This site asks a binder to satisfy two kinds of chemistry at once. Its largely helical surface sets charged side chains, which need water or a polar partner, beside isoleucine, tryptophans and glycines that invite close nonpolar packing. The target is a winged helix-turn-helix domain-containing protein from Bacteroidales, and the binder was a nanobody. All structures and outcomes here were computed from models of the interface, not measured.

Target sequence: MDKSTIGENAGIVWRTLHDNTFSWEELLRHTGLNPLELACAVGWLAREDKITVSYRNGILHFGTYHETYY

Starting nanobody: QGQLVESGGGLVQPGGSLRLSCADAGSGYKILLMGWYRQAPGKERELVARIINSGTTIYADFVKGRFTISRDNAKSTLYLQMNSLKPEDTAMYYCAKDVMVAVLDFEEYWGQGTRVTVSA

Predicted starting complex, target first:
Amino acid sequence: MDKSTIGENAGIVWRTLHDNTFSWEELLRHTGLNPLELACAVGWLAREDKITVSYRNGILHFGTYHETYY
Amino acid sequence: QGQLVESGGGLVQPGGSLRLSCADAGSGYKILLMGWYRQAPGKERELVARIINSGTTIYADFVKGRFTISRDNAKSTLYLQMNSLKPEDTAMYYCAKDVMVAVLDFEEYWGQGTRVTVSA
Repeated sequence: MDKSTIGENAGIVWRTLHDNTFSWEELLRHTGLNPLELACAVGWLAREDKITVSYRNGILHFGTYHETYY
Repeated sequence: QGQLVESGGGLVQPGGSLRLSCADAGSGYKILLMGWYRQAPGKERELVARIINSGTTIYADFVKGRFTISRDNAKSTLYLQMNSLKPEDTAMYYCAKDVMVAVLDFEEYWGQGTRVTVSA
């Protein structure tokens, strides 16, 4: 797995999160990535400040910054 | 904008089948994923099925095994085989693709849509 592949996986994760907030398990299912691939993709998106990380009912969730108001 | 063209929509009776096609003229960029979406009058656009560059497919819960997404790389065409159609499947169906144009620079392209009508 190289940087080009991590970037492609980040794009898949980014699109998957477009209209949704997902838990880790949901994100694995909706992207088809294995845990290592997903972790690298999410790490890259987080480094670039393209995703949010939040807790919901004690479970970590991932989403995107929305520009749906203001 | 004119890079994706859907076809195969039409009028069909409940229980019938249709195969939607989406011709991709290409952009030279790596395709990350492609998908089918639908929008019924008065409703929000919703995902029907998605195929990612690894070949993994994802379906909305309402599909329940009735539809199959596939891609023919030789023809650069995405398909949606729709079986056991129901009146609630009536909608405009759109093809979309996501590409990476630079590192973490993603673009989404949409077709103009093809209408599917399922009526008794």

Numbering runs sequentially along each chain, not by an antibody scheme. At the start, the nanobody's CDR1 lay along target E8, G11, I12 and R15, while CDR2 touched target I12 and H30. CDR3 reached target W14 and W44 and made salt bridges to R15. Each round mutated the nanobody, starting from the baseline, the best design so far.

## Round 1: F106Y

F106Y in CDR3 improved predicted binding and became the baseline. The phenylalanine had rested against target G11 and W14. Tyrosine kept that packing and added hydrogen bonds to the backbone of target G7 and G11. Glycines leave a helix backbone unusually accessible, which probably gave the hydroxyl room to approach.

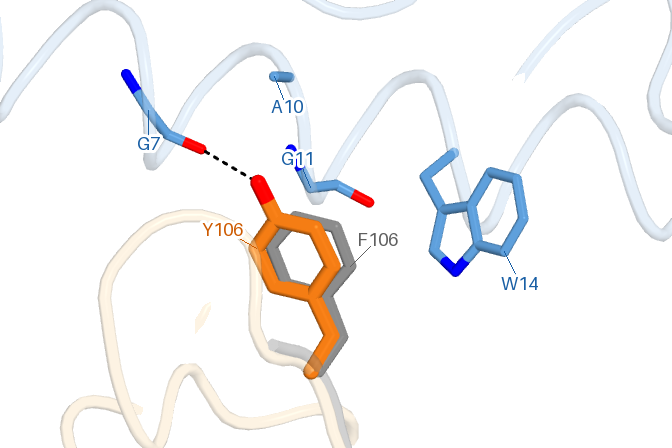
F106Y, with the old side chain in gray, the new one in orange, and target G7, A10, G11 and W14 in blue. These views use one predicted model apiece and draw its polar contacts as dashes; the text follows the consensus of the predictions, so the two can differ.

## Round 2: I52F+I58T

The CDR2 pair I52F+I58T was predicted to be strongly deleterious. Binder I52 had packed against target I12, and I58 against target H30, but the variant could not be placed with confidence. Crowding by the ring or lost nonpolar surface at the threonine could each be responsible.

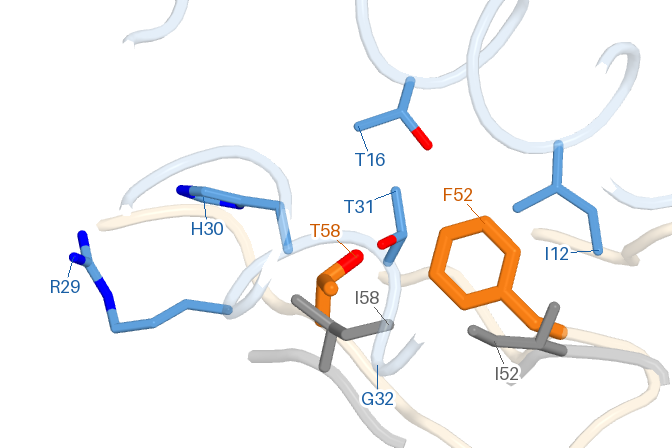
I52F+I58T, shown with target I12, T16 and R29 through G32.

## Round 3: L33H

With L33H in CDR1, predicted binding was sharply reduced. The leucine had touched both target I12 and R15, and histidine gave no reliable pose. A polar ring is probably a poor match for an isoleucine and the aliphatic stem of an arginine.

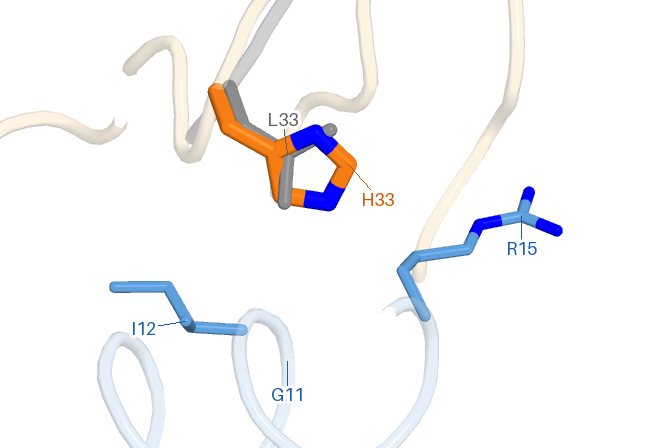
L33H beside target G11, I12 and R15.

## Round 4: L32Y+I52T

The modelled interface deteriorated badly with L32Y+I52T. In the baseline, CDR1's L32 lay against target E8 and G11, and CDR2's I52 against target I12. The variant's placement was uncertain, and added bulk at one position could not be separated from a smaller, more polar residue at the other.

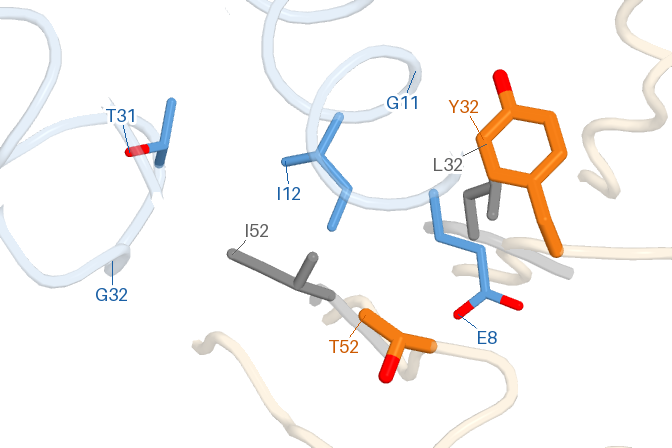
L32Y+I52T with target E8, G11, I12, T31 and G32.

## Round 5: D98P+Y106A

D98P+Y106A, both in CDR3, was expected to be a much weaker binder. No dependable complex emerged. Proline removed the salt bridge to target R15 and may have distorted the loop, while alanine removed both the ring that met target W14 and the hydroxyl that reached the glycines. Either mutation could have driven the loss.

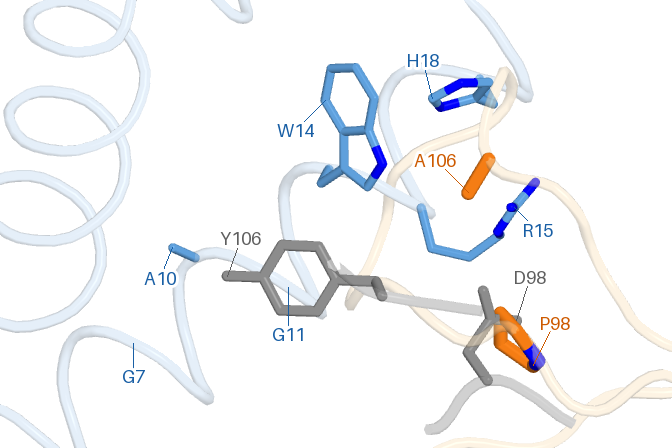
D98P+Y106A laid onto the earlier design's pose, with target G7, G11, W14 and R15 among the residues drawn.

## Round 6: M100R

M100R in CDR3 reduced predicted binding. The methionine had leaned on target E8, so an arginine might seem a natural partner, yet the model found no convincing arrangement. The position may suit a nonpolar chain lying along the glutamate better than a charge seeking its tip.

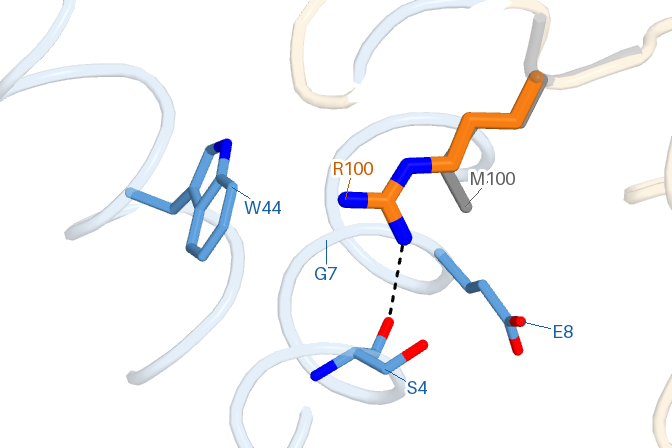
M100R near target S4, G7, E8 and W44.

## Round 7: L33F+D98G

Predicted binding was greatly reduced by L33F+D98G. Both original residues had contacted target R15, with L33 also touching target I12, and the new contacts could not be trusted. Phenylalanine may have been too large for CDR1's spot, or glycine may have loosened CDR3 and left the arginine uncovered.

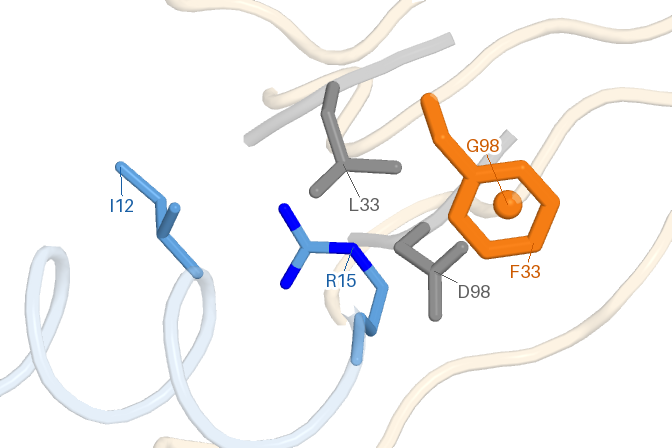
L33F+D98G alongside target I12 and R15.

## Round 8: M100H

M100H was predicted to be deleterious. Methionine's contact with target E8 again gave way to an uncertain pose. Two differently shaped polar residues had now lost here, which suggested a preference for a flexible, nonpolar side chain.

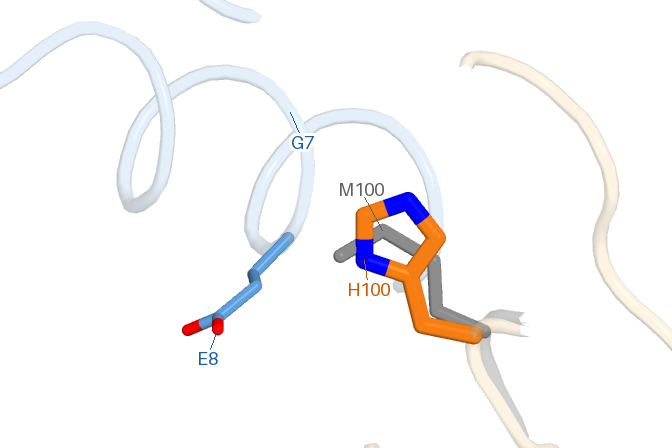
M100H next to target G7 and E8.

## Round 9: I58E

I58E in CDR2 was expected to make a weaker binder. The isoleucine had sat against target H30, whereas the glutamate variant had no well-defined position on the target. Trading a hydrophobic contact for a carboxylate that is costly to desolvate is a plausible cause.

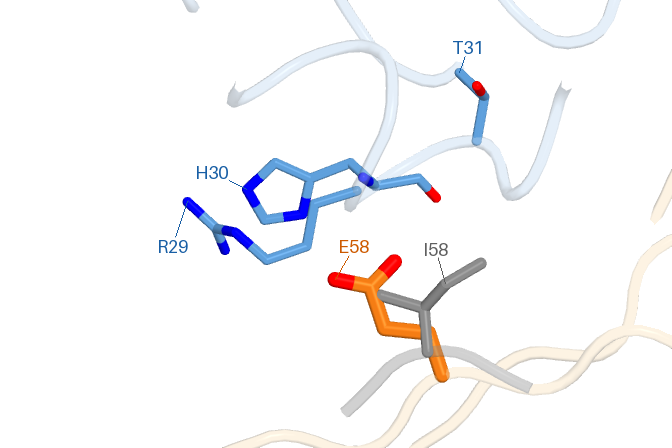
I58E with target R29, H30 and T31.

## Round 10: L32A+D98Y

With L32A+D98Y, the modelled interface deteriorated severely. Alanine cut back the side chain that had covered target E8 and G11, and tyrosine put a large ring where aspartate had paired with target R15. The complex was too uncertain to show which mattered more.

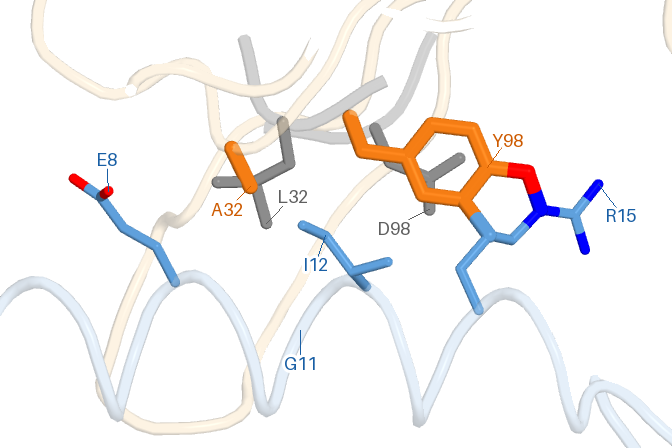
L32A+D98Y, shown with target E8, G11, I12 and R15.

## Round 11: E108W

E108W in CDR3 left predicted binding essentially unchanged and was not kept. The glutamate had both packed against target R15 and formed a salt bridge with it, while tryptophan retained only the packing. Either that bridge contributed little or the broad indole made up for it.

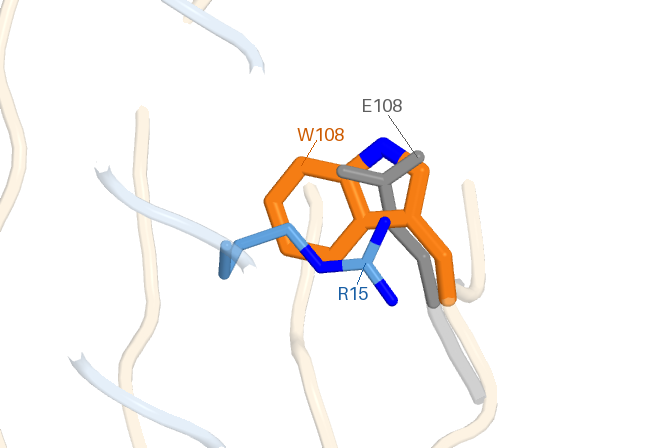
E108W beside target R15.

## Round 12: L32Y

On its own, L32Y was predicted to be strongly deleterious. Leucine's fit against target E8 and G11 was replaced by an unreliable pose, perhaps because tyrosine cannot fit so close to the helix. This mutation was therefore enough to produce a loss like that of round 4, though I52T was not thereby shown to be harmless.

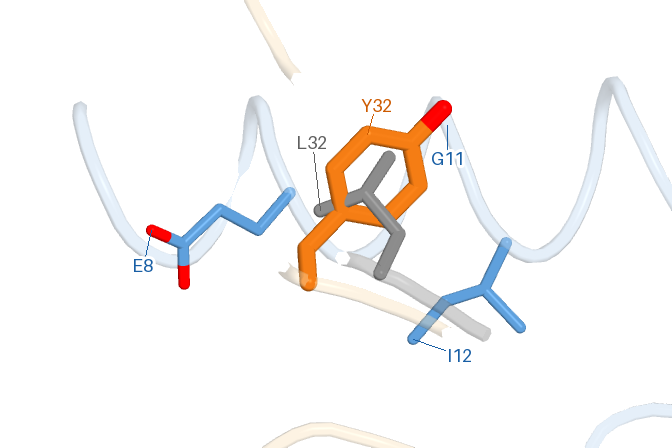
L32Y near target E8, G11 and I12.

## Round 13: L104A

L104A in CDR3 was predicted to be about neutral, and the baseline kept its leucine. That leucine had touched target W44 and E48, while alanine reached only W44. The extra reach apparently added little.

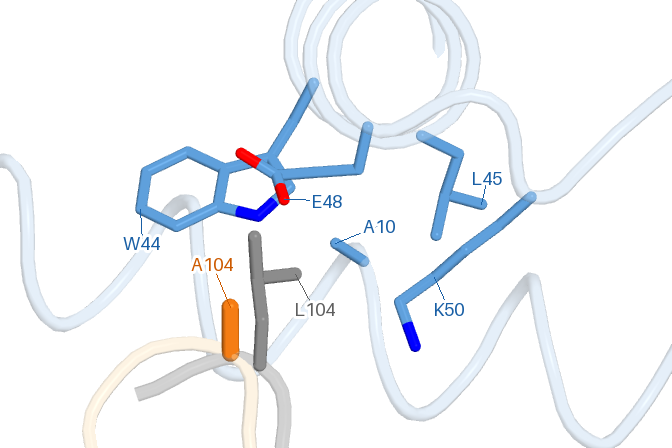
L104A with target A10, W44, L45, E48 and K50.

## Round 14: L32I+D98L

L32I+D98L greatly improved predicted binding, and both mutations joined F106Y in the baseline. Binder I32 kept leucine's contacts with target E8 and G11. Binder L98 gave up the salt bridge to target R15 but packed against both R15 and G11. Elsewhere, the binder's framework Y37 gained a hydrogen bond to target R15, and binder R50 gained one to target T16 while coming close to the like charge of R15.

Leucine may cover the arginine's stem and the neighboring glycine in a way that proline, glycine and tyrosine could not. However, every mutation at position 98 came with a second one, so the credit here belongs to the pair.

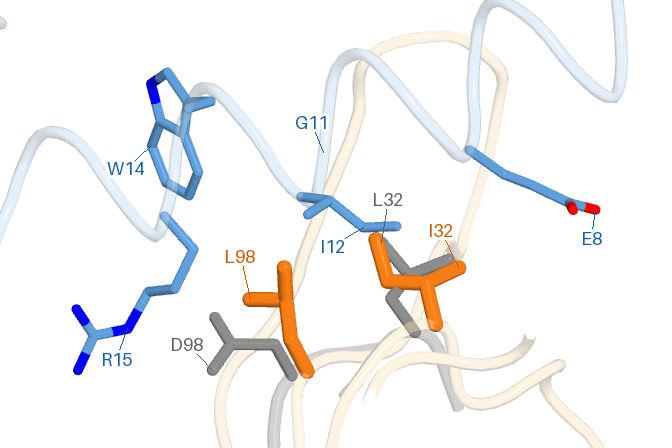
L32I+D98L among target E8, G11, I12, W14 and R15.

## Round 15: R50D+E108Q

R50D+E108Q was expected to be a far weaker binder. Despite its proximity to target R15, CDR2's R50 had made a salt bridge to target D19 and a hydrogen bond to T16. The variant could not be placed reliably. Aspartate might have been repelled by target D19, and glutamine at 108 also removed the remaining salt bridge to target R15.

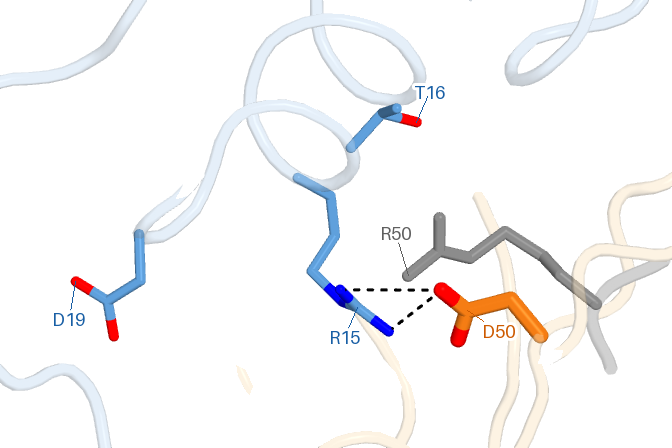
R50D with target R15, T16 and D19.

## Round 16: T56Y+V103P

The modelled interface improved with T56Y+V103P, and both were carried forward. In CDR2, T56 had only grazed target G32, whereas tyrosine lay against target R29, T31 and G32 and hydrogen-bonded to the R29 backbone. In CDR3, proline kept valine's contact with target W44. Binder R50 lost its hydrogen bond to target T16. The tyrosine's wider footprint is the more visible explanation, but proline may also have helped by stiffening its loop.

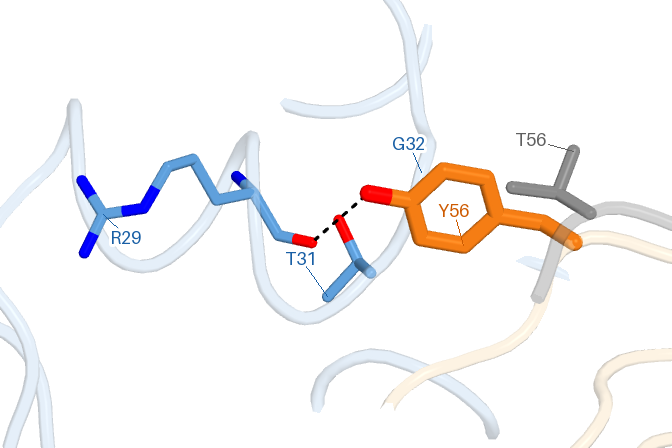
T56Y beside target R29, T31 and G32.

## Round 17: K30L+N53V

K30L+N53V reduced predicted binding. Target E8 had received a salt bridge from K30 in CDR1 and a hydrogen bond from N53 in CDR2. Leucine still packed against it and valine scarcely reached it, so both polar interactions were gone. The carboxylate was probably left partly covered without compensation.

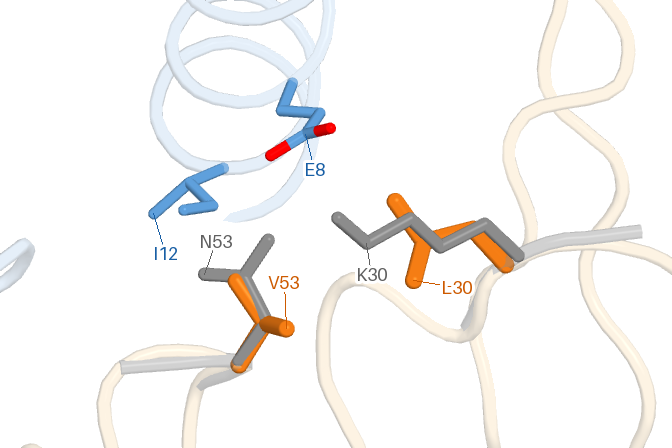
K30L+N53V near target E8 and I12.

## Round 18: R50L+P103Q

R50L+P103Q was predicted to be highly deleterious, with no trustworthy pose. Leucine could not replace R50's salt bridge to target D19, and glutamine put a flexible polar chain where proline had met target W44. Both variants lacking R50 fared badly, which points toward that bridge, although neither isolated it.

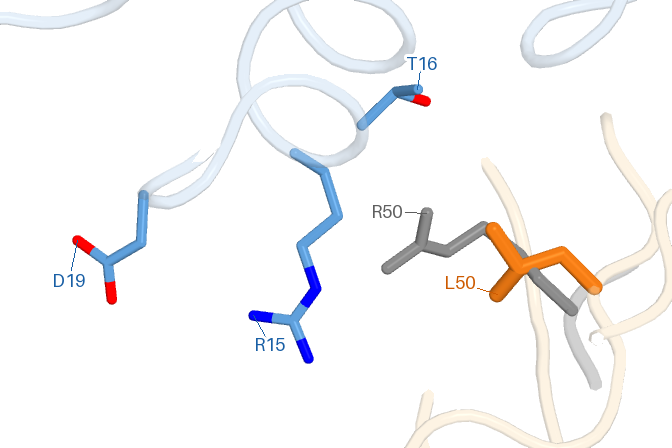
R50L alongside target R15, T16 and D19.

## The final design

The best design was the baseline from round 16, carrying L32I+T56Y+D98L+V103P+F106Y. Its interface was modelled with confidence, and it was expected to be a much stronger binder than the starting nanobody.

Final sequence: QGQLVESGGGLVQPGGSLRLSCADAGSGYKIILMGWYRQAPGKERELVARIINSGYTIYADFVKGRFTISRDNAKSTLYLQMNSLKPEDTAMYYCAKLVMVAPLDYEEYWGQGTRVTVSA

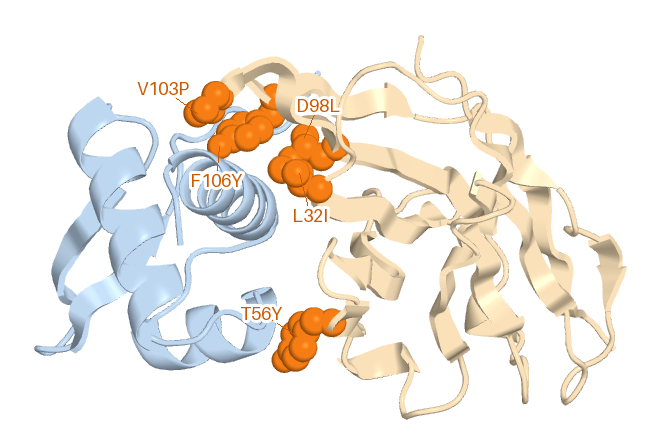
The whole final complex, with the target in pale blue, the binder in pale orange, and side chains that differ from the start as orange spheres.

The predictions favor a core of aliphatic side chains over target G11, I12 and the stems of E8 and R15, supplied here by binder I32, L33, I52, L98 and M100. They also favor tyrosines where a ring can pack while its hydroxyl reaches backbone: binder Y106 at target G7 and G11 and, less certainly, Y56 at target R29. Nearby, binder position 58 was better served by isoleucine than by glutamate against target H30.

Around that core, the models favor polar partners for the target's charges: binder K30 and N53 for E8, Y37 for R15, and probably R50 for D19. Salt bridges to target R15 appeared individually replaceable. Binder positions 104 and 108 each tolerated a very different side chain, and valine or proline at 103 could meet target W44.

The clearest things to avoid, by these predictions, are tyrosine at binder position 32, histidine at 33, glutamate at 58, and arginine or histidine at 100. A nearby charge on the target was not reason enough to give up a nonpolar contact.